The surface this nanobody covers on the regulatory protein RecX, from the Bacteroidota/Chlorobiota group, has three parts: a short strand near the start of the chain, the loop that follows it, and one face of a helix. Every structure here is a prediction, and every statement about binding is inferred from those predictions, with nothing measured.

Target sequence, possibly a single domain: MRPNEFKFNDKNPLSDLIPDEIYEKLYSRGFINEKSVRDYIIRKKFEALKAQNIPASKAIELIREDYPYLQFDTIRKIIYQTKK

Starting nanobody: DVQLVESGGGSVQAGGSLRLSCAASGKTFSIKIMGWFRQAPGKEREGVAAGYTSTGSTYYADSVKGRFTVSLDNAENTVYLQMNSLKPEDTALYYCAASTSAFLDSRGTVTFNYWGQGTQVTVSS

Modelled complex:
């Protein structure tokens, strides 16, 4: 473990929004859309990288390290989510 | 653009208690996670406890679960570490730390990017 890292031993990818117990209840009842959660995590990482002044295309490539099965343009669409 | 200042360190007998405080200043609205690390002599620094500023949810290293409690006071931009049932093995320099990202990587870890100067905790047998 690197000396500046802390392992959050939880399974709640929405831990910044809701308590772990709430997430578990929603998940077990089928109220959680896993694709939507993935997309939210991707947007959080992009915002964190943008706050570090990392250019958008490089930020997307860094995100792809965690999601190698997603193409660049797919991640770009997730980040800029199209509205009707 | 975030500064962290620890206080509350000292010497105590085994079985005793101490309460550490860490005040944040600067762009504190950007802080998403605050926590505590420690470094014992001759060892690498390790994470002790951390919490989200948004929900107050807290997480602990296995070695301190049940003995240490982290708490956050968002109004004061302050994180506390209540240390009970202290052991000589808890002797270390304790650092306050903060992250401006709520992102967990694929290993479930957060990297902390702001650090205090540390406060010494010494536990005598």
């Amino acid at each position: 473990m690197r000396p500046n890292e802390f392992k959050f031993n939880d399974k709640n990818p929405l831990s910044d929004l809701i308590p772990d117990e709430i997430y578990e209840k929603l998940y077990s009842r089928g109220f959680i859309n896993e694709k939507s959660v993935r997309d939210y995590i991707i947007r959080k990482k992009f915002e964190a990288l943008k706050a570090q002044n990392i250019p958008a295309s490089k930020a997307i490539e860094l995100i792809r390290e965690d999601y190698p099965y997603l193409q660049f343009d797919t991640i770009r669409k997730i980040i800029y989510q199209t509205k009707k | 653009d975030v500064q962290l200042v620890e206080s509350g360190g000292g010497s105590v007998q085994a079985g005793g208690s101490l309460r550490l405080s860490c005040a944040a200043s600067g762009k504190t609205f950007s802080i998403k996670i605050m926590g505590w690390f420690r470094q014992a002599p001759g060892k690498e620094r390790e994470g002790v406890a951390a919490g989200y500023t948004s929900t107050g949810s807290t997480y602990y290293a296995d070695s301190v679960k049940g003995r240490f409690t982290v708490s956050l006071d968002n109004a004061e931009n302050t994180v506390y570490l209540q240390m009970n049932s202290l052991k000589p093995e808890d002797t270390a320099l304790y650092y306050c730390a903060a992250s401006t990202s709520a992102f967990l990587d694929s290993r479930g870890t957060v990297t902390f990017n702001y650090w205090g100067q540390g406060t010494q905790v010494t536990v005598s047998s």

Residues are numbered sequentially along each chain, without an antibody scheme. In the starting model, the binder's CDR3 loop runs beside the target strand, with Gly108, Val110 and Phe112 forming backbone hydrogen bonds to target Phe8, Phe6 and Asn4. Side chains from all three CDRs gather around target Phe8, while CDR2 reaches the target loop and binder Phe103 rests on the helix. Each candidate is made from the parent sequence, meaning the best design so far, and compared with it.

Problem: What happens when binder serine 101, in CDR3, is mutated to threonine?

Solution: The mutation is predicted to weaken binding. Ser101 only grazes target Ala48, and with threonine the nanobody cannot be placed with confidence. The extra methyl group may be awkward beside the helix. The parent sequence stays.

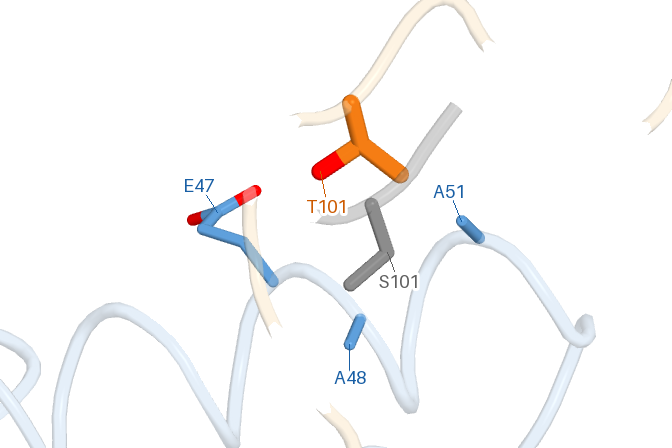
Serine 101 to threonine near target Glu47, Ala48 and Ala51, with the old side chain gray, the new one orange and target residues blue. In every panel, a dashed line is a polar contact in that particular model; the text follows the consensus of the predictions, so the two can differ.

Problem: How does phenylalanine 112 to tyrosine, late in the binder's CDR3, fare?

Solution: This candidate is predicted to bind worse and is dropped. Phe112 lies against target Phe6 and bonds through its backbone to target Asn4. The variant has no reliable pose, possibly because tyrosine brings a hydroxyl into a nonpolar contact.

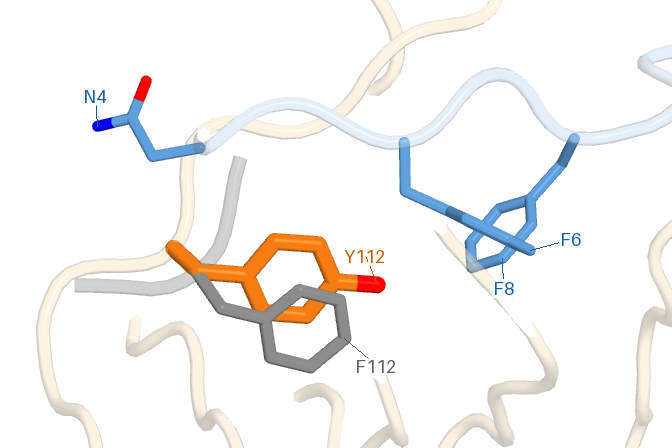
Phenylalanine 112 to tyrosine, with target Asn4, Phe6 and Phe8.

Problem: What follows from mutating binder leucine 104 to isoleucine in CDR3?

Solution: The change is predicted to strengthen binding, and the candidate becomes the parent sequence. Both isomers touch target Phe8, but their neighbors shift. Binder Tyr59 and Phe112 leave target Phe6 for Asn9 and Phe8 respectively, and binder Arg107 gains a backbone hydrogen bond to target Lys7. Branching closer to the backbone may seat the loop better while preserving the hydrophobic contact.

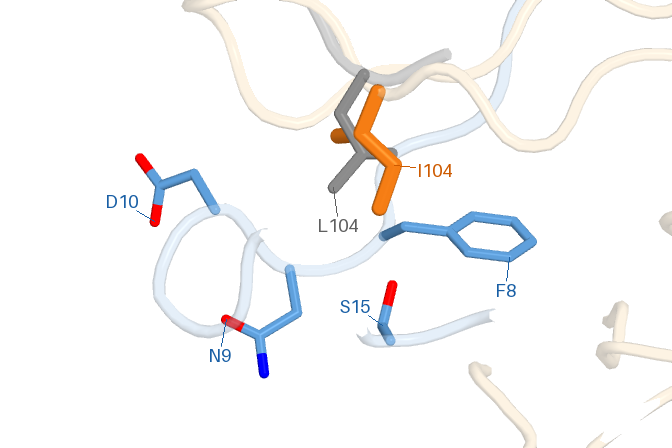
Leucine 104 to isoleucine beside target Phe8, Asn9, Asp10 and Ser15.

Problem: What is the effect of threonine 100 to valine in the binder's CDR3?

Solution: Valine is predicted to stabilize the complex and is carried forward. Either residue merely brushes target Ala51, so direct contact does not explain the gain. Binder Ser101 now meets target Glu47, while Tyr59 and Phe112 lose their newly acquired contacts. Replacing a hydroxyl with a methyl may adjust how CDR3 approaches the helix.

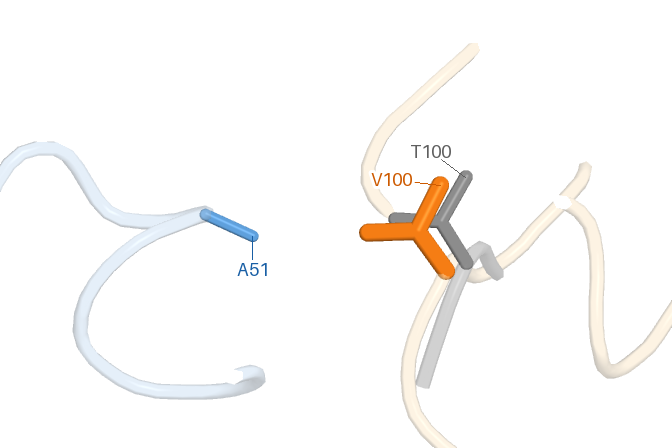
Threonine 100 to valine, with target Ala51.

Problem: With valine now next door, how does binder serine 101 to threonine behave?

Solution: It is again predicted to weaken binding, so serine stays. In this parent sequence, Ser101 hydrogen bonds to the backbone of target Lys44 and touches target Glu47 and Ala48. Threonine keeps only the Ala48 contact, suggesting that its branch prevents the same close approach.

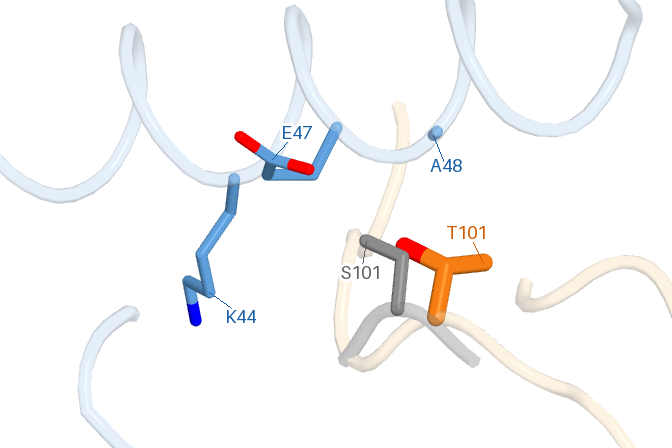
Serine 101 to threonine beside target Lys44, Glu47 and Ala48.

Problem: What if the binder takes tyrosine 59 to tryptophan in CDR2 together with arginine 107 to tyrosine in CDR3?

Solution: The pair is predicted to destabilize the complex greatly and is discarded. In the parent, Tyr59 touches target Phe8, and Arg107 forms a salt bridge with target Glu5 and a backbone hydrogen bond to target Lys7. No trustworthy pose emerges for the candidate. The lost charge, the larger ring at 59, or both could be responsible.

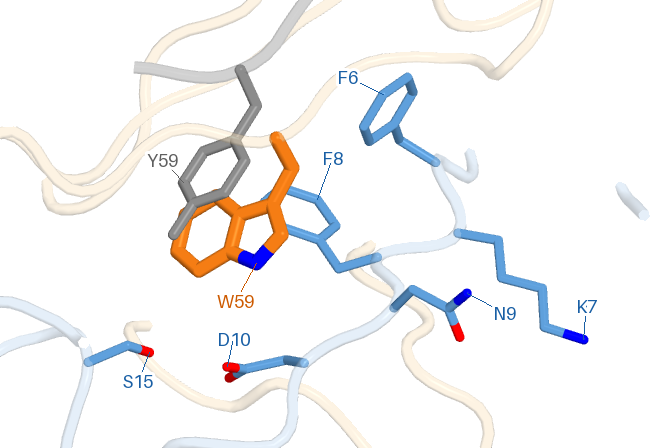
Tyrosine 59 to tryptophan near target Phe6, Phe8, Asn9 and Asp10.

Problem: How does the complex respond to binder phenylalanine 103 to glutamine, in CDR3?

Solution: Much weaker binding is predicted, and the parent sequence stands. Phe103 spreads over target Ile41, Lys44, Lys45 and Ala48, a helical patch where even the lysines offer nonpolar stems. Flexible, polar glutamine probably covers this surface poorly, though the model is too uncertain to show its contacts.

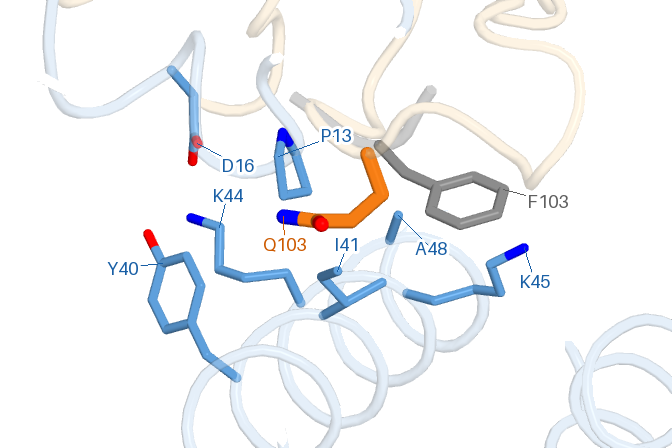
Phenylalanine 103 to glutamine, with target Ile41, Lys44, Lys45 and Ala48.

Problem: What does alanine 50 to valine do in the binder's CDR2?

Solution: The candidate is predicted to bind far worse and is set aside. Valine touches target Phe6 and Phe8 just as alanine does. Elsewhere, binder Tyr59 gains contacts with target Phe6 and Asp20, but binder Ser101 loses target Lys44 and Glu47. Extra bulk against the two rings may shift the nanobody and loosen its fit at the helix.

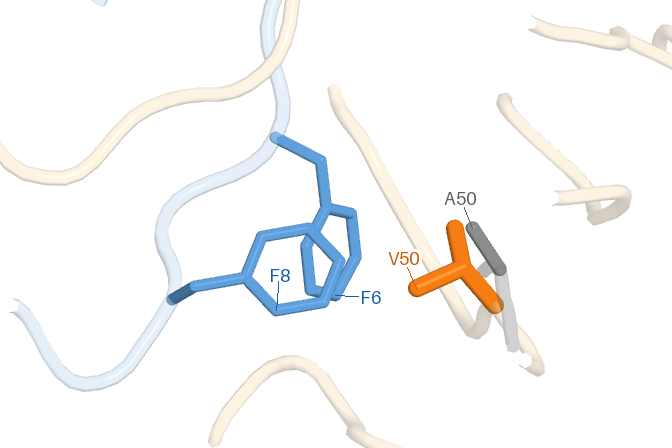
Alanine 50 to valine beside target Phe6 and Phe8.

Problem: How do isoleucine 104 to arginine and serine 106 to alanine fare together in the binder's CDR3?

Solution: They are predicted to weaken binding sharply, and neither is kept. Ile104 contacts target Phe8 and Asp10, whereas Ser106 hardly reaches that aspartate. Arginine could in principle pair with the acid, yet the candidate finds no dependable placement. A long, charged side chain beside target Phe8 is a plausible cause, but the two mutations are not separated here.

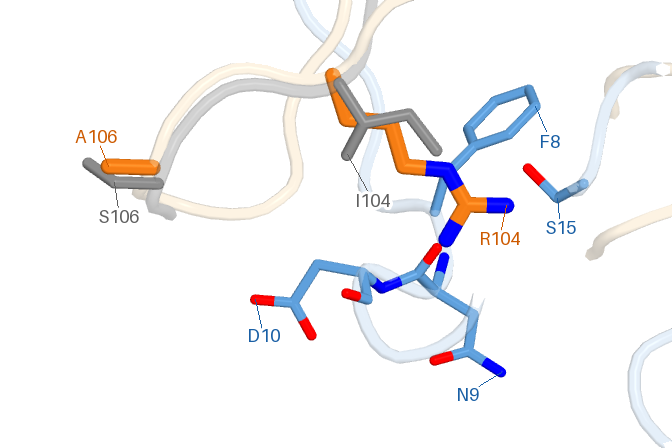
Isoleucine 104 to arginine and serine 106 to alanine, laid onto the parent's pose near target Phe8, Asn9, Asp10 and Ser15.

Problem: What comes of binder threonine 55 to histidine in CDR2?

Solution: Predicted binding is about the same, so threonine remains. Thr55 touches target Leu17. Histidine keeps that contact, extends to target Ile18 and Pro19, and hydrogen bonds to the backbone of target Ser15. The added contacts bring no clear benefit, perhaps because stripping water from the polar ring offsets them.

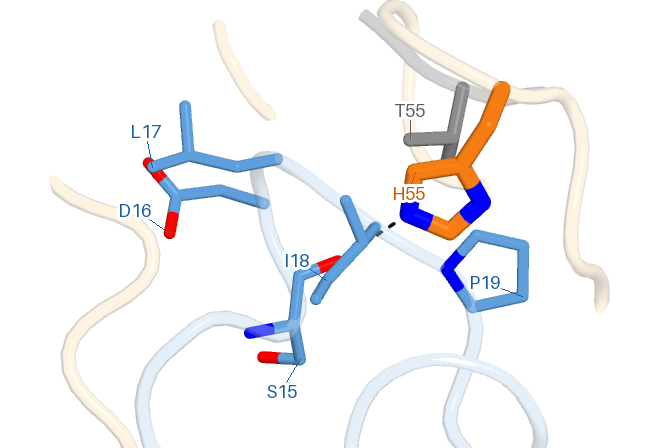
Threonine 55 to histidine, with target Ser15, Leu17, Ile18 and Pro19.

Problem: What happens when binder serine 54 to alanine accompanies isoleucine 104 to leucine?

Solution: This combination is predicted to bind much worse and is dropped. Alanine lacks the hydroxyl with which Ser54, in CDR2, bonds to the backbone of target Asp16. Leucine reverses the earlier favorable change beside target Phe8. Both may contribute, and the resulting model is too unreliable to show what moves.

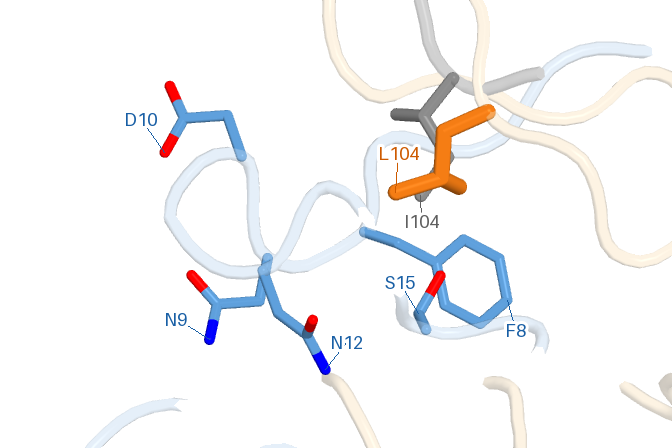
Isoleucine 104 to leucine near target Phe8, Asn9 and Asp10.

Problem: How does threonine 109 to alanine, in the binder's CDR3, compare with the parent sequence?

Solution: It is predicted to leave binding essentially unchanged and is not adopted. Thr109 touches target Met1 and Lys7, while alanine touches target Met1 and Glu5. Binder Arg107 also loses its backbone bond to target Lys7 and approaches the like-charged target Arg2. The threonine side chain appears dispensable despite these shifts.

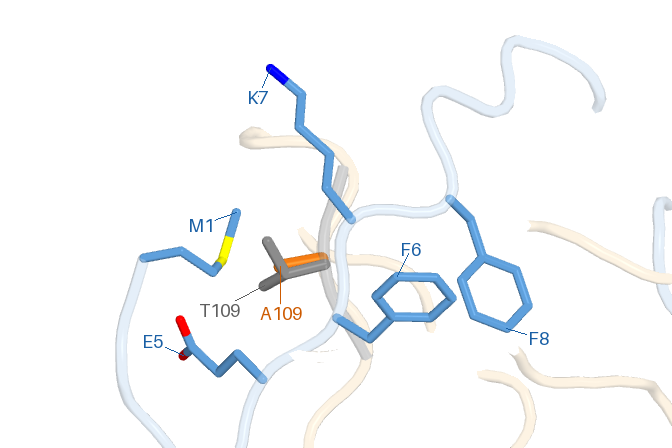
Threonine 109 to alanine, with target Met1, Glu5 and Lys7.

Problem: What results from binder aspartate 105 to tryptophan in CDR3?

Solution: Tryptophan is predicted to destabilize the complex severely, so aspartate stays. Asp105 sits near target Glu5, and removing that like-charge pairing might seem helpful, but the candidate yields no convincing pose. The contacts do not explain this. The large ring may not fit, or aspartate may support the loop's shape.

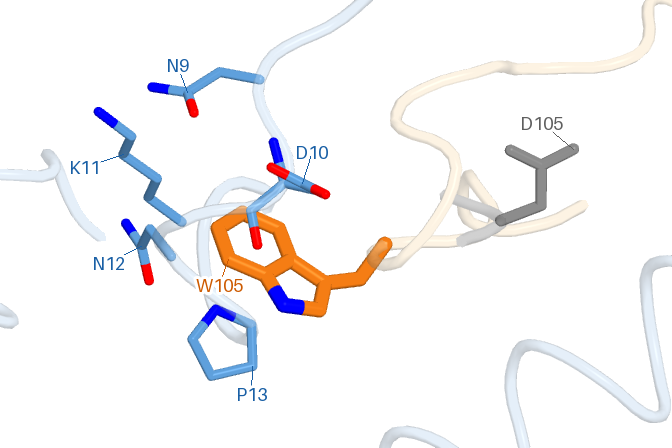
Aspartate 105 to tryptophan, laid onto the parent's pose near target Asn9, Asp10, Lys11, Asn12 and Pro13.

Problem: What do binder threonine 55 to asparagine and phenylalanine 103 to tyrosine do in combination?

Solution: The candidate is predicted to bind better and becomes the parent sequence. Asn55 trades contact with target Leu17 for Asp16 and hydrogen bonds to the backbones of target Ser15 and Asp16, a natural role for an amide. Tyr103 keeps an aromatic ring on target Lys44, Lys45 and Ala48 but loses Ile41. Neither mutation is tested alone, so the gain belongs to the pair.

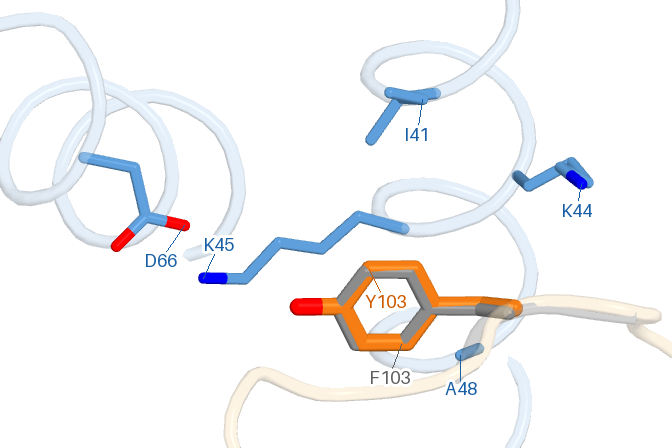
Phenylalanine 103 to tyrosine, with target Ile41, Lys44, Lys45, Ala48 and Asp66.

Problem: How does glycine 108 to valine fare in the binder's CDR3?

Solution: It is predicted to weaken binding greatly, and glycine is retained. The backbone hydrogen bond to target Phe8 survives, and valine adds packing against that residue, so the contacts alone do not account for the loss. Glycine may allow a backbone conformation that is strained for other residues.

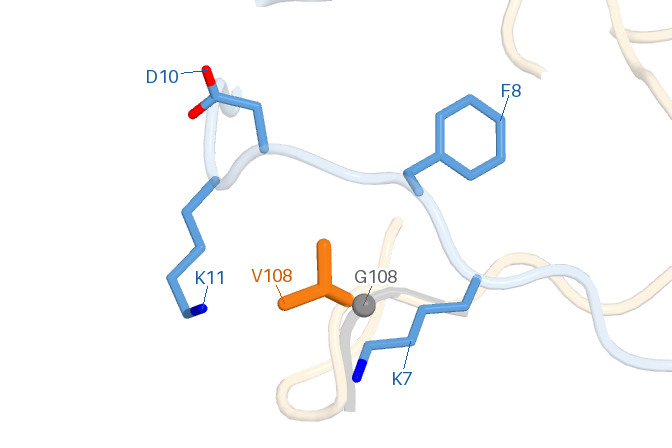
Glycine 108 to valine beside target Lys7, Phe8, Asp10 and Lys11.

Problem: What is the effect of binder serine 106 to glutamine in CDR3?

Solution: The complex is predicted to be about as stable as before, and the parent sequence is unchanged. Serine skims target Asp10, and glutamine makes only glancing contact with target Asp10 and Asp66. This fits a peripheral position with room for a longer polar side chain.

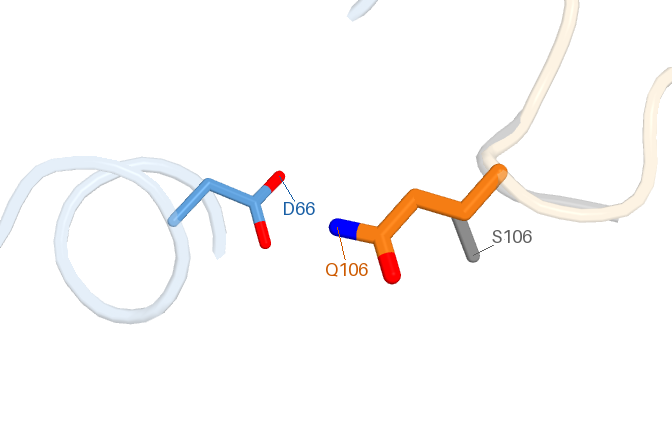
Serine 106 to glutamine, with target Asp66.

Problem: What if the binder's CDR3 takes both glycine 108 to tyrosine and valine 110 to phenylalanine?

Solution: Far worse binding is predicted, and both mutations are discarded. The backbone bonds to target Phe8 and Phe6 persist, Tyr108 reaches target Lys11, and Phe110 touches target Phe8 as valine does. However, binder Ile33 and Ala50 lose that ring, and binder Ser101 loses its bond to target Lys44. The added bulk may wedge the surfaces apart, although losing glycine could be enough, as the valine candidate suggests.

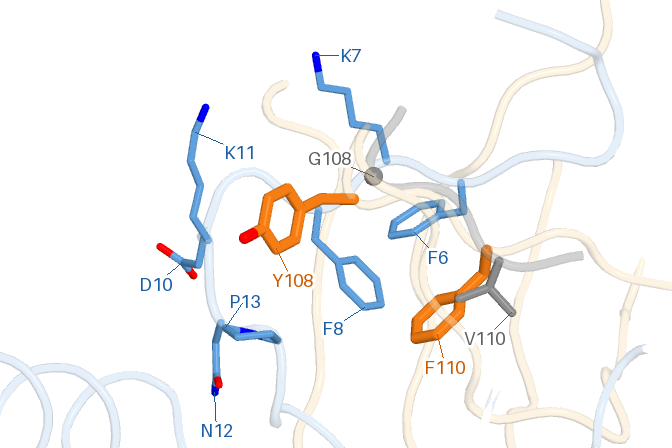
Glycine 108 to tyrosine and valine 110 to phenylalanine near target Phe6, Phe8 and Lys11.

Problem: What follows from tyrosine 52 to leucine in the binder's CDR2?

Solution: The mutation is predicted to destabilize the complex and is not kept. Tyr52 spans target Phe8, Ser15 and Asp16 and hydrogen bonds to that serine. Leucine retains only the Asp16 contact. Tyrosine probably suits this spot because its ring and hydroxyl can serve the nonpolar strand and the polar loop at once.

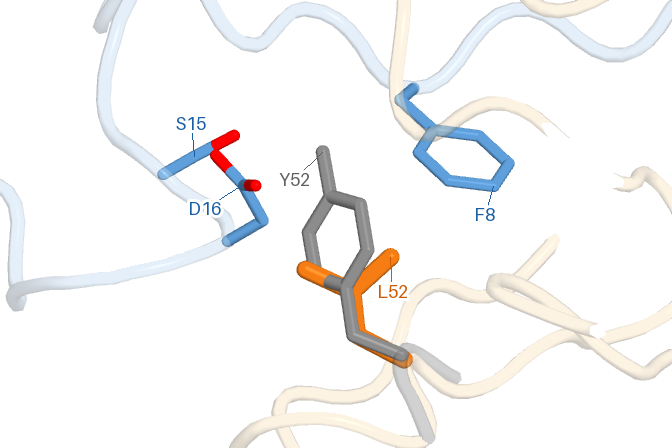
Tyrosine 52 to leucine beside target Phe8, Ser15 and Asp16.

The best design overall carries threonine 55 to asparagine, threonine 100 to valine, phenylalanine 103 to tyrosine and leucine 104 to isoleucine. It is predicted to bind far better than the starting nanobody, with moderate confidence in the modelled interface.

Final nanobody: DVQLVESGGGSVQAGGSLRLSCAASGKTFSIKIMGWFRQAPGKEREGVAAGYTSNGSTYYADSVKGRFTVSLDNAENTVYLQMNSLKPEDTALYYCAASVSAYIDSRGTVTFNYWGQGTQVTVSS

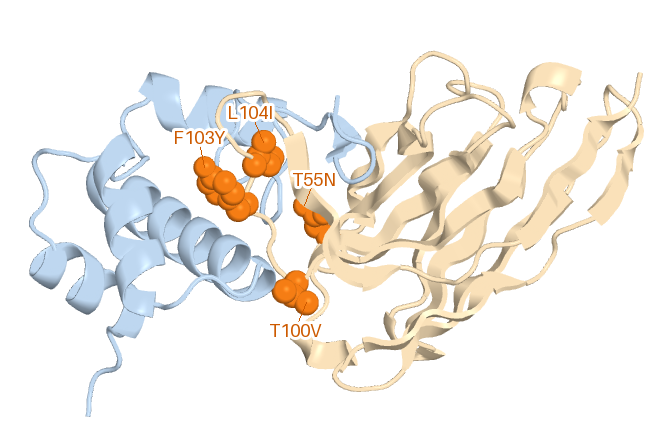
The whole final complex, with the target pale blue, the binder pale orange and side chains that differ from the start as orange spheres.

Against this target, the predictions favor a binder that pairs with the strand through the backbones of Gly108, Val110 and Phe112 and encloses target Phe8 in closely fitting side chains. On the binder, that means small alanine at 50, tyrosine at 52 and isoleucine at 104, alongside Ile33, Tyr59 and Val110. Binder Arg107 supplies a positive partner for target Glu5.

At the target loop, the favored design offers short hydrogen-bonding side chains, Ser54 and Asn55. At the helix, it offers valine at 100, serine at 101 and an aromatic ring at 103. Binder positions 106 and 109 appear more forgiving, accepting glutamine and alanine respectively.

The predictions argue against added bulk at binder positions 50, 101 and 108, glutamine at 103, tryptophan at 105 and tyrosine at 112. They favor keeping the fit to strand, loop and helix together over simply adding contacts.